A tyrosine sits on a helix of the target, a response regulator from Herbaspirillum, at one edge of the binding site. Beside it lies a patch of leucines and valines, bordered by acidic side chains and a loop bearing a lysine and two prolines.

Target sequence: MNPKSAAATILVIEDNVYVRSLLADVFEMEGYGVLQAGQGAEALAIMEDRQVDVILTDLRMPVMDGLTFATAVRADARYRHIPIVLLSATPLTDSRATLKLFSAFLWKPSPLEEIIHTVRQVQLDVSGNLDTGKPAA

Starting binder sequence: MKSIEELLKELAKKVEETGDEDIYMLYQWLKEIYEKSKRSKRGTRRIRRRLRRMRRAIERLLKQ

Computed backbone of the complex, before any changes:
Amino acid sequence: MNPKSAAATILVIEDNVYVRSLLADVFEMEGYGVLQAGQGAEALAIMEDRQVDVILTDLRMPVMDGLTFATAVRADARYRHIPIVLLSATPLTDSRATLKLFSAFLWKPSPLEEIIHTVRQVQLDVSGNLDTGKPAA
Amino acid sequence: MKSIEELLKELAKKVEETGDEDIYMLYQWLKEIYEKSKRSKRGTRRIRRRLRRMRRAIERLLKQ
């Protein structure tokens, strides 16, 4: 039996404990279930056991950075559809393959309202893509 | 317990001293929520709760 969840689950990946804790509180107050990781390898381990609907990740992190993490997510058929929002102080390389890994890009410092809006939009866009496509004619 | 204005001054000073992008982001977020709390004549419980949580987290950071 697959219990229905009323709320989406966000995975927040951020190595700074103070930034991570504040982001978690922000999304809890917005109605999300929140999972936290300090780097990409921990995040992948969480995804093995928990359902994740949207990911917010930093780029530069110890152990496994956001680029390596996003690459692993896109390579795994179980997870490749999950939208990933990048929050970074560092420019991405401009390769087209790299740009395709992420659903949205935000700069540090982005306002909290902008981060919330962007996360919600990418999550809703994926939910809208699950529309049955009923014929209009 | 430090005031929000004192915390903002301390964060700004740390940004000037270190250039730390995470500290700058925390400064901007605290300022954003603080300004929202001042604009509402009745301030919502949600905004005040968020501000209280941010104050405590930032005080712990600055105790370093």

The binder, a 64-residue miniprotein, meets this site with its second and third helices. All structures and outcomes here come from computation, and none from experiment. Each step changes the reference, meaning the best design so far, and is compared with it.

Suppose the binder carries the changes Met25 to Glu and Arg46 to Trp. Does it become a poorer binder?

Result: Yes, it is predicted to, and the starting design remains the reference. Met25 nestles against the target's Val19, Leu87, Lys108 and Pro109. Glutamate keeps only Lys108, forming a salt bridge but bringing its charge near the target's Glu14. Trp46 trades a salt bridge with target Glu30 for contact with target Met29. Either trade could be costly.

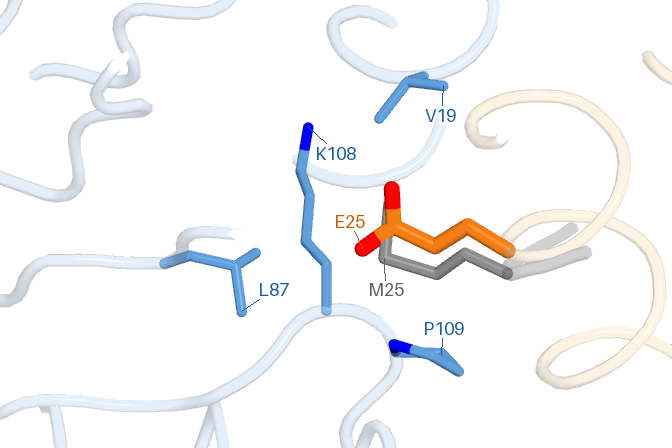
Met25 to Glu beside target Val19, Leu87, Lys108 and Pro109, with the old side chain gray, the new one orange and the target's residues blue. Here and below, any dashes link polar atoms that lie close in one sampled model; the text counts only contacts that most of the models share.

Do Leu26 to Met and Leu61 to Phe leave binding intact?

Result: Yes, and predicted binding improves greatly, making this the reference. On the second helix, Met26 keeps leucine's contacts with the target's Val19 and Leu22 and also reaches its Tyr18. On the third, Phe61 meets that same tyrosine, offering a broad aromatic face. Enclosing the tyrosine more fully may explain the gain, though the two changes share the credit.

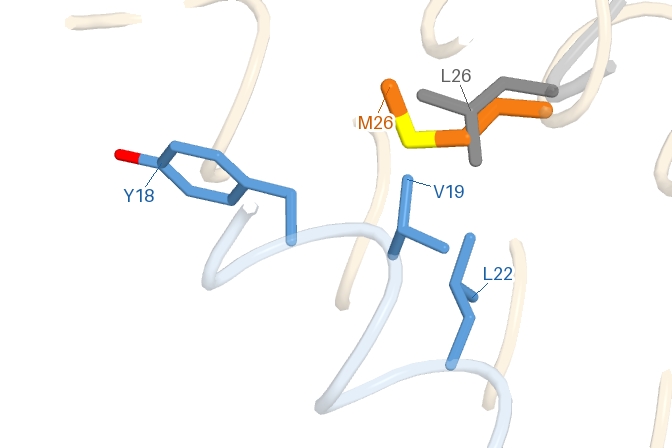
Leu26 to Met with target Tyr18, Val19 and Leu22.

How does binding shift if the binder takes on Glu32 to Asn and Ala57 to Phe?

Result: It is predicted to weaken. Glu32 lies against the target's Pro111 and Leu112 and hydrogen-bonds to the backbone of Leu112 and Glu113. The shorter asparagine only grazes Glu113. Phe57 adds target Ser21 and Asp25 to alanine's contact with Leu22, which apparently cannot compensate and may itself crowd the interface.

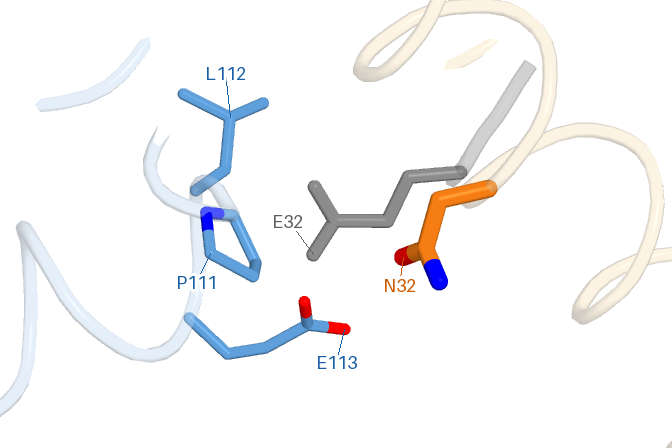
Glu32 to Asn with target Pro111, Leu112 and Glu113.

Do Trp29 to Phe and Arg50 to Leu undermine what the reference does well?

Result: No, they build on it in the prediction, and both are carried forward. Phe29 retains the target's Leu22, Leu23, Leu112 and Ile115, giving up Val19 and a hydrogen bond to the Ser110 backbone. Leu50 forgoes arginine's salt bridge to target Glu30 but extends its reach from Met29 to Asp25 and Val26. A snugger nonpolar fit plausibly outweighs the lost polar bonds.

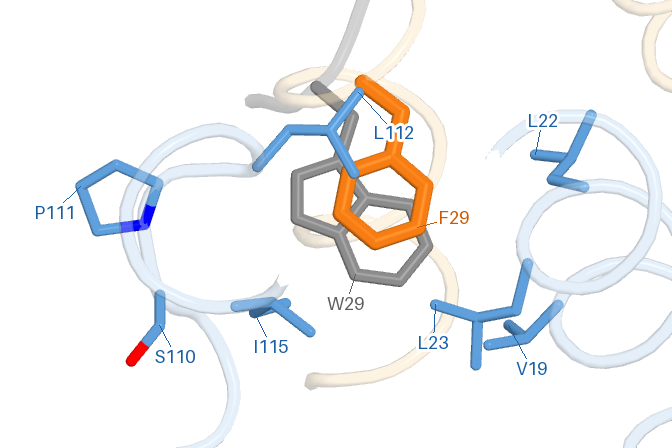
Trp29 to Phe among target Val19, Leu22, Leu23, Ser110, Leu112 and Ile115.

Suppose Tyr24 to Trp, Gln28 to Leu and Arg60 to Val are present. Is the binder poorer?

Result: No, it is predicted to be about as good, so the reference stands. Trp24 rests on the target's Pro109, as tyrosine does. Leu28 and Val60 turn glancing contacts into closer ones, with target Pro109 and Tyr18 respectively. Extra nonpolar contact at these margins seems to buy little.

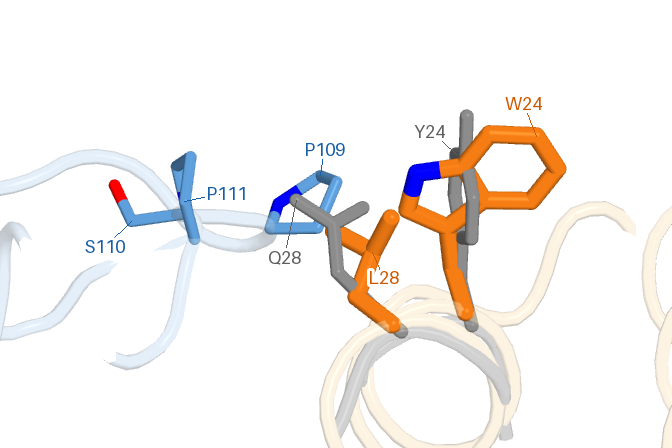
Gln28 to Leu and Tyr24 to Trp by target Pro109, Ser110 and Pro111.

Does binding survive Glu21 to Pro and Asp22 to Asn?

Result: Yes, predicted binding is essentially untouched, and the reference stays. Pro21 keeps the contacts with the target's Ala89 and Lys108. Asp22 forms a salt bridge with that lysine and a hydrogen bond with target Asn16, but sits near the target's acidic Glu14, Asp15 and Asp58. Asparagine manages only a hydrogen bond to the lysine while escaping the repulsion, so the effects may cancel.

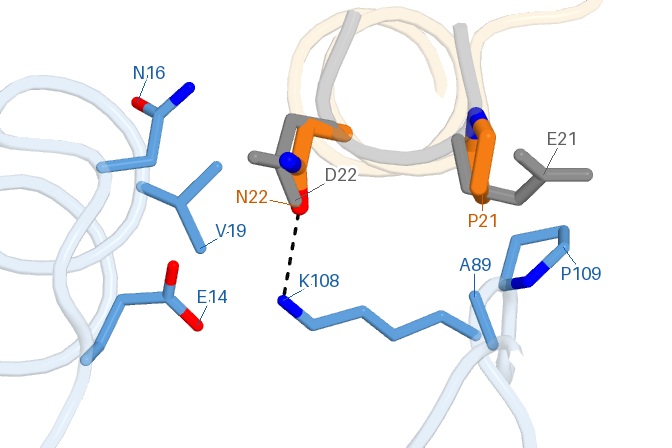
Asp22 to Asn and Glu21 to Pro near target Glu14, Asn16, Ala89 and Lys108.

Which way does binding move with Asp22 to Pro, Tyr24 to Phe and Gln64 to Trp?

Result: It likely weakens, according to the prediction. Pro22 still touches the target's Asn16 but bonds with neither it nor Lys108. At the binder's tip, Trp64 loses glutamine's hydrogen bond to target Tyr18 and finds no lasting partner. Phe24 keeps target Pro109, so suspicion falls on the two polar losses.

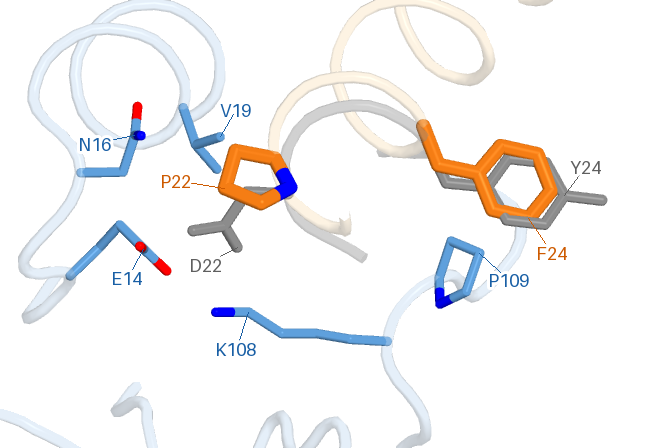
Asp22 to Pro and Tyr24 to Phe near target Asn16, Val19, Lys108 and Pro109.

Are the reference's strengths undermined by Glu21 to Asp and Phe61 to Ile?

Result: Yes, and the predicted loss is large. The shorter Asp21 keeps the target's Ala89 but drops Lys108. Ile61 still meets target Tyr18, though a branched side chain cannot offer the flat face of a ring. Either change could be responsible.

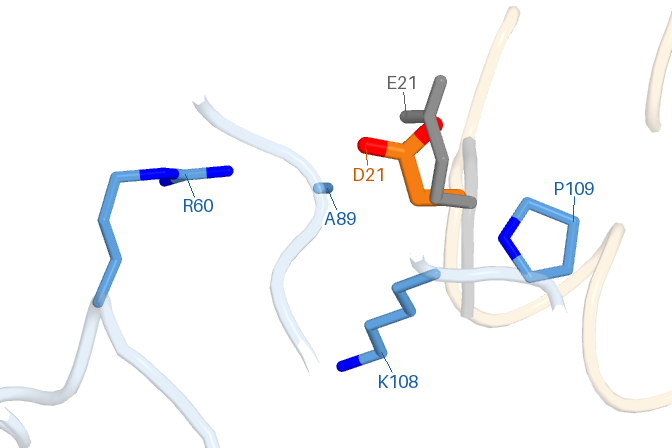
Glu21 to Asp with target Arg60, Ala89, Lys108 and Pro109.

Suppose Glu21 to Asp comes with Phe61 to Leu instead. Does that make a poorer binder than the reference?

Result: Yes, a far poorer one is predicted. Asp21 again loses the target's Lys108, and Leu61 touches target Tyr18, as in the starting design. Neither aliphatic side chain appears to replace the ring, but Asp21 accompanies both, leaving the blame unsettled.

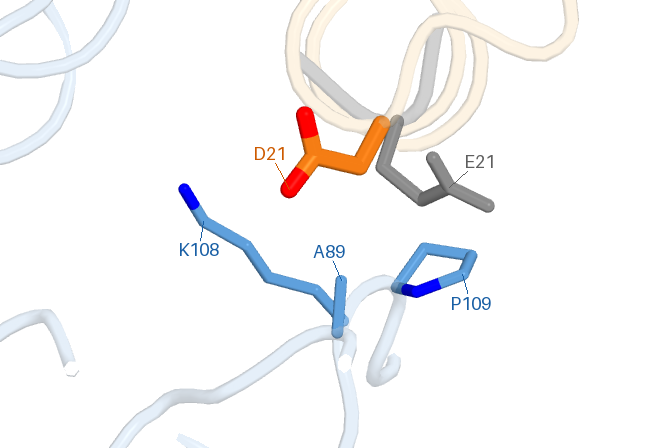
Glu21 to Asp with target Ala89, Lys108 and Pro109.

Do Met25 to Pro and Met26 to Ser leave binding intact?

Result: No, predicted binding is severely impaired, with no reliable placement of the binder on the target. Together the methionines cover the target's Tyr18, Val19, Leu22, Leu87, Lys108 and Pro109. Proline can distort a helix and serine is small and polar, so the pair probably strips away central nonpolar packing.

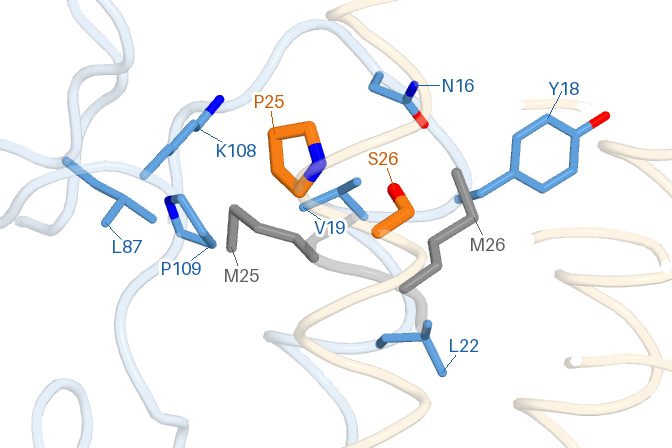
Met25 to Pro and Met26 to Ser with target Tyr18, Val19, Leu22, Leu87, Lys108 and Pro109.

How does binding respond to Asp22 to Glu and Leu50 to Ala?

Result: It is not expected to shift much, and the reference is unchanged. Glu22 reproduces aspartate's bonds to the target's Asn16 and Lys108, along with its acidic neighbours. Ala50 keeps only target Met29, but the binder's Ile33 and Ile47 now touch that residue too, and binder Met54 reaches target Asp25. These neighbours may make up for the smaller side chain.

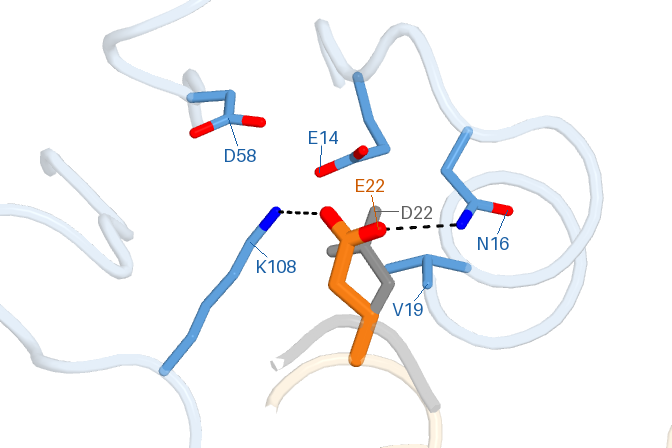
Asp22 to Glu among target Glu14, Asn16, Val19, Asp58 and Lys108.

Do Glu32 to Arg and Phe61 to Ile erode what the reference achieves?

Result: Yes, heavily in the prediction, which yields no trustworthy bound arrangement. Arginine might seem a good match for the target's Glu113. However, Glu32 accepts hydrogen bonds from the target's backbone there, a role arginine's side chain cannot fill. The ring against target Tyr18 disappears too, so two separate supports are probably lost.

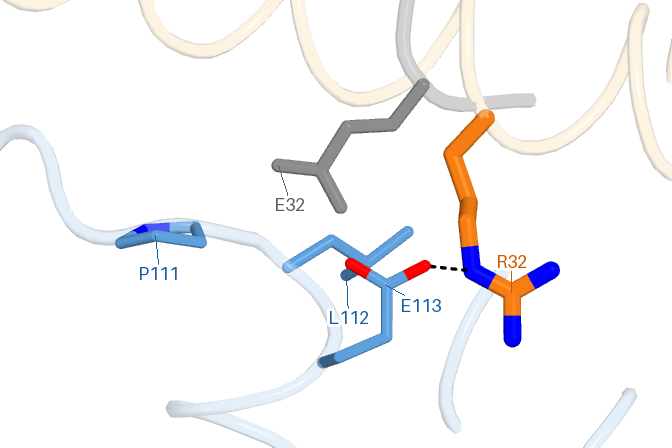
Glu32 to Arg with target Pro111, Leu112 and Glu113.

Suppose the changes are Glu21 to Pro and Arg46 to Lys. Does the binder suffer?

Result: No, it is modelled as about equal, and the reference holds. Pro21 again preserves contact with the target's Ala89 and Lys108. Arg46 leans on target Met29 and hydrogen-bonds to its backbone, whereas lysine merely brushes it. That interaction appears dispensable.

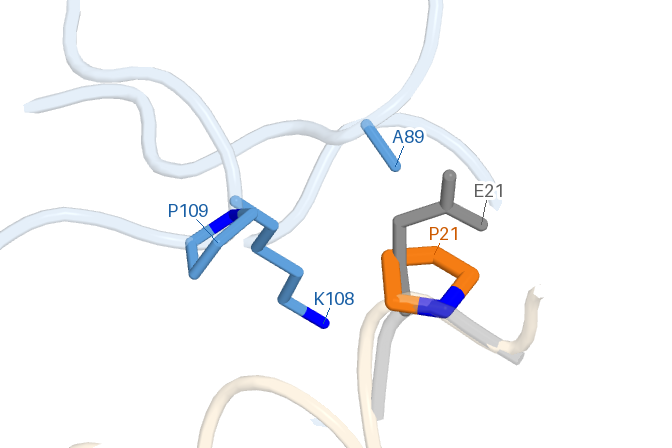
Glu21 to Pro with target Ala89, Lys108 and Pro109.

Is binding preserved after Met26 to Leu, Leu50 to Met and Phe61 to Leu?

Result: No, computed binding falls sharply. Met50 keeps the target's Asp25, Val26 and Met29, while Leu26 loses target Leu22 and Leu61 remains on target Tyr18. The salt bridge from binder Lys36 to target Glu113 also goes. Two of these changes reverse the earlier large gain, reinforcing the case for Met26 and Phe61 as a pair.

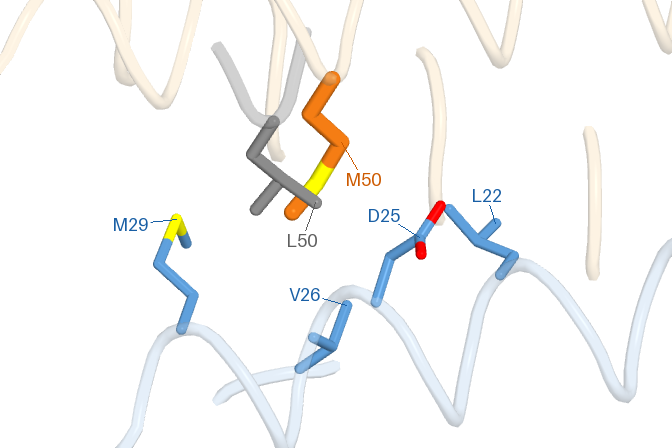
Leu50 to Met with target Leu22, Asp25, Val26 and Met29.

How does binding shift if the binder takes on Tyr24 to Ala, Ala57 to Thr and Lys63 to Ala?

Result: It is predicted to strengthen, and all three changes enter the reference. Ala57 now only skims the target, whereas threonine settles against its Tyr18 and Leu22, perhaps filling a small gap. Ala24 still touches target Pro109, and binder Gln28 gains closer contact with target Pro111. Position 63 has no stable contact either way. Thr57 is a plausible contributor but is not tested alone.

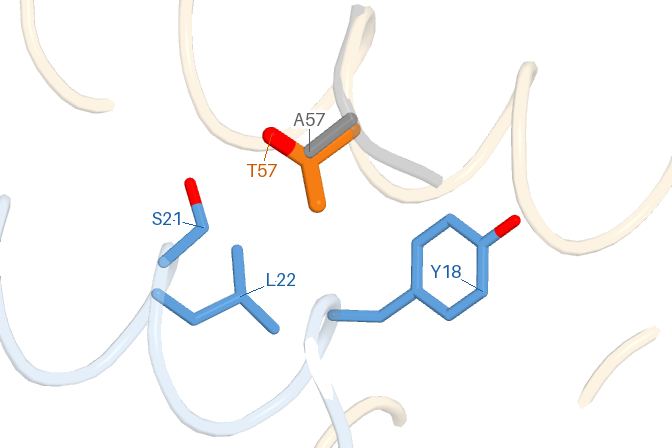
Ala57 to Thr with target Tyr18, Ser21 and Leu22.

Do Met54 to Arg and Thr57 to Trp undermine the reference?

Result: Yes, the predicted setback is large. Arg54 keeps the target's Leu22 and adds a salt bridge to its Asp25, but places a charge beside nonpolar surface. Trp57 leaves Leu22 and lies on target Val17 and Tyr18. Farther away, binder Glu32 and Lys36 each lose a bond to target Glu113, suggesting that the added bulk shifts the binder.

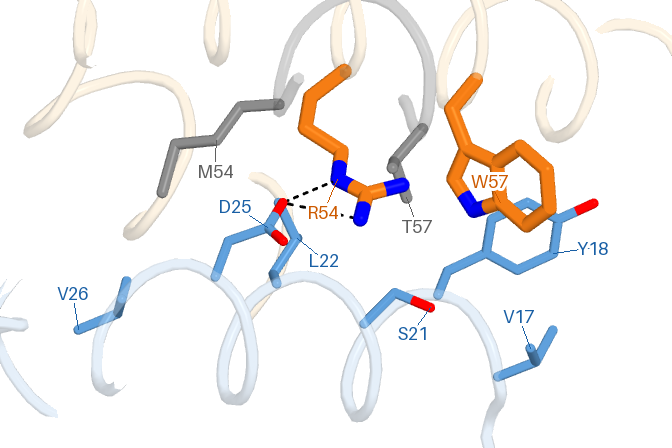
Thr57 to Trp and Met54 to Arg along target Val17, Tyr18, Leu22 and Asp25.

Suppose Leu50 to Lys, Arg60 to Tyr and Gln64 to Leu are made. Is this a poorer binder?

Result: Yes, much poorer by prediction. Lys50 gains salt bridges to the target's Asp25 and Glu28 but loses Val26. Tyr60 moves onto target Tyr18, while Leu64 abandons the hydrogen bond to it. Binder Asp22 also loses its hydrogen bond to target Asn16. The new charge pairs, probably exposed to water, do not appear to repay these losses.

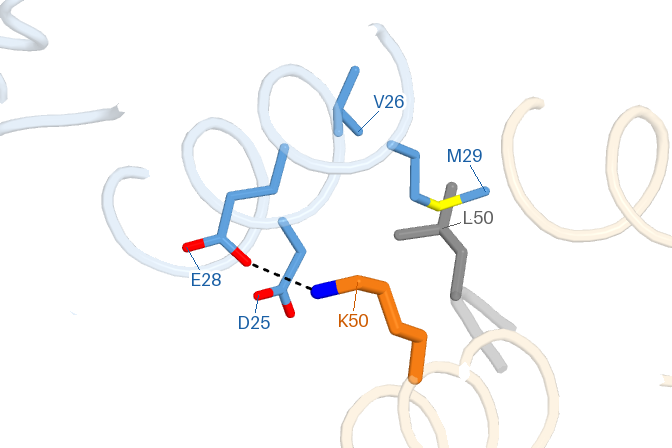
Leu50 to Lys with target Asp25, Val26, Glu28 and Met29.

Do Asp22 to Asn and Gln28 to Met leave binding intact?

Result: Yes, the model shows essentially no difference, and the reference is retained. Asn22 again exchanges the salt bridge to the target's Lys108 for a hydrogen bond and sheds nearby repulsion. Met28 spreads from target Pro111 onto Pro109 and Ser110, yet covering more of this loop brings no evident benefit.

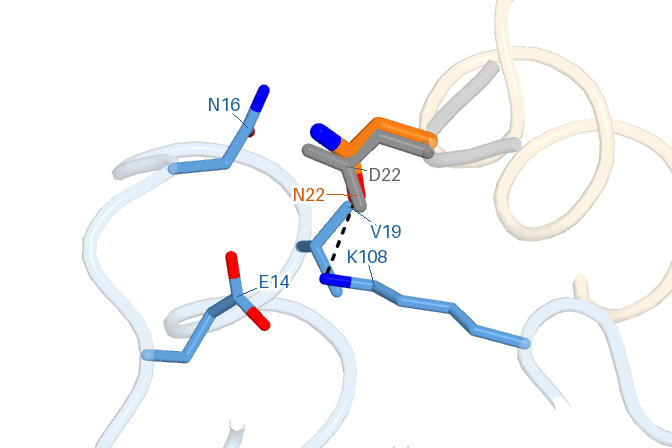
Asp22 to Asn with target Glu14, Asn16, Val19 and Lys108.

What happens to binding with Arg53 to Ser and Ile58 to Lys?

Result: It is expected to weaken greatly. Arg53 forms salt bridges with the target's Asp25 and Glu28, and serine is too short and uncharged to replace them. Ile58 rests against target Leu22, while lysine makes no lasting contact. The third helix thus loses both a charged and a nonpolar hold, and either could matter.

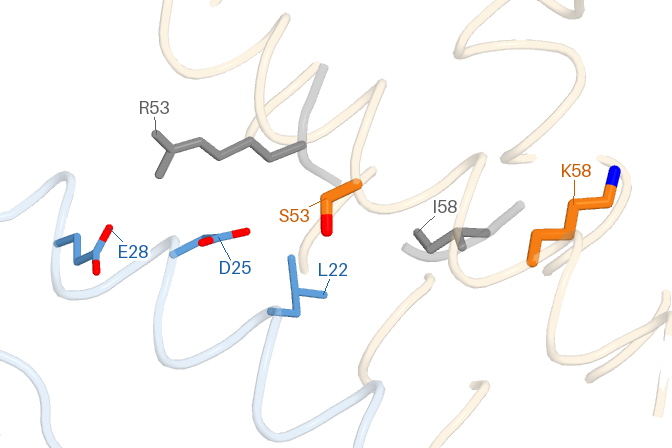
Arg53 to Ser and Ile58 to Lys near target Leu22, Asp25 and Glu28.

The best design overall is the reference set by the step that introduces Thr57. It combines Tyr24 to Ala, Leu26 to Met, Trp29 to Phe, Arg50 to Leu, Ala57 to Thr, Leu61 to Phe and Lys63 to Ala. It is predicted to bind far better than the start, with a confidently modelled interface.

Final binder sequence: MKSIEELLKELAKKVEETGDEDIAMMYQFLKEIYEKSKRSKRGTRRIRRLLRRMRRTIERFLAQ

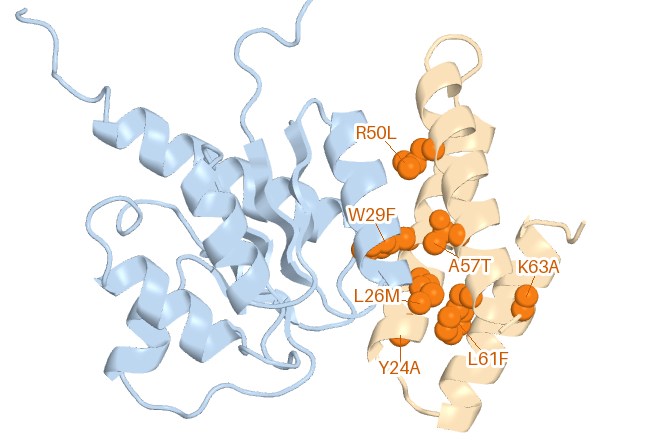
The whole final complex, with the target pale blue, the binder pale orange and side chains that differ from the start as orange spheres.

What does this target want from a binder? Although every change is tested in company, the predictions favor a nonpolar core. Binder Met26 and Phe61 enclose the target's Tyr18, Met25 reaches its Leu87 and Pro109, and Phe29 sits among its leucines and Ile115. Binder Met54, a modest Thr57 and Ile58 cover target Leu22, with leucine or alanine acceptable at binder position 50.

Around that core, the predictions favor keeping binder Glu32 on the target's backbone at Leu112 and Glu113, Arg53 by its Asp25 and Glu28, and Gln64 on its Tyr18. Binder position 22 suits Asp, Glu or Asn, each able to bond with target Lys108, while positions 24 and 28 are permissive. They disfavor losing the ring at binder position 61, putting large rings at 57, placing proline at 22 or 25, and trading nonpolar side chains for charged ones at 25, 50, 54 or 58, even when a new salt bridge forms.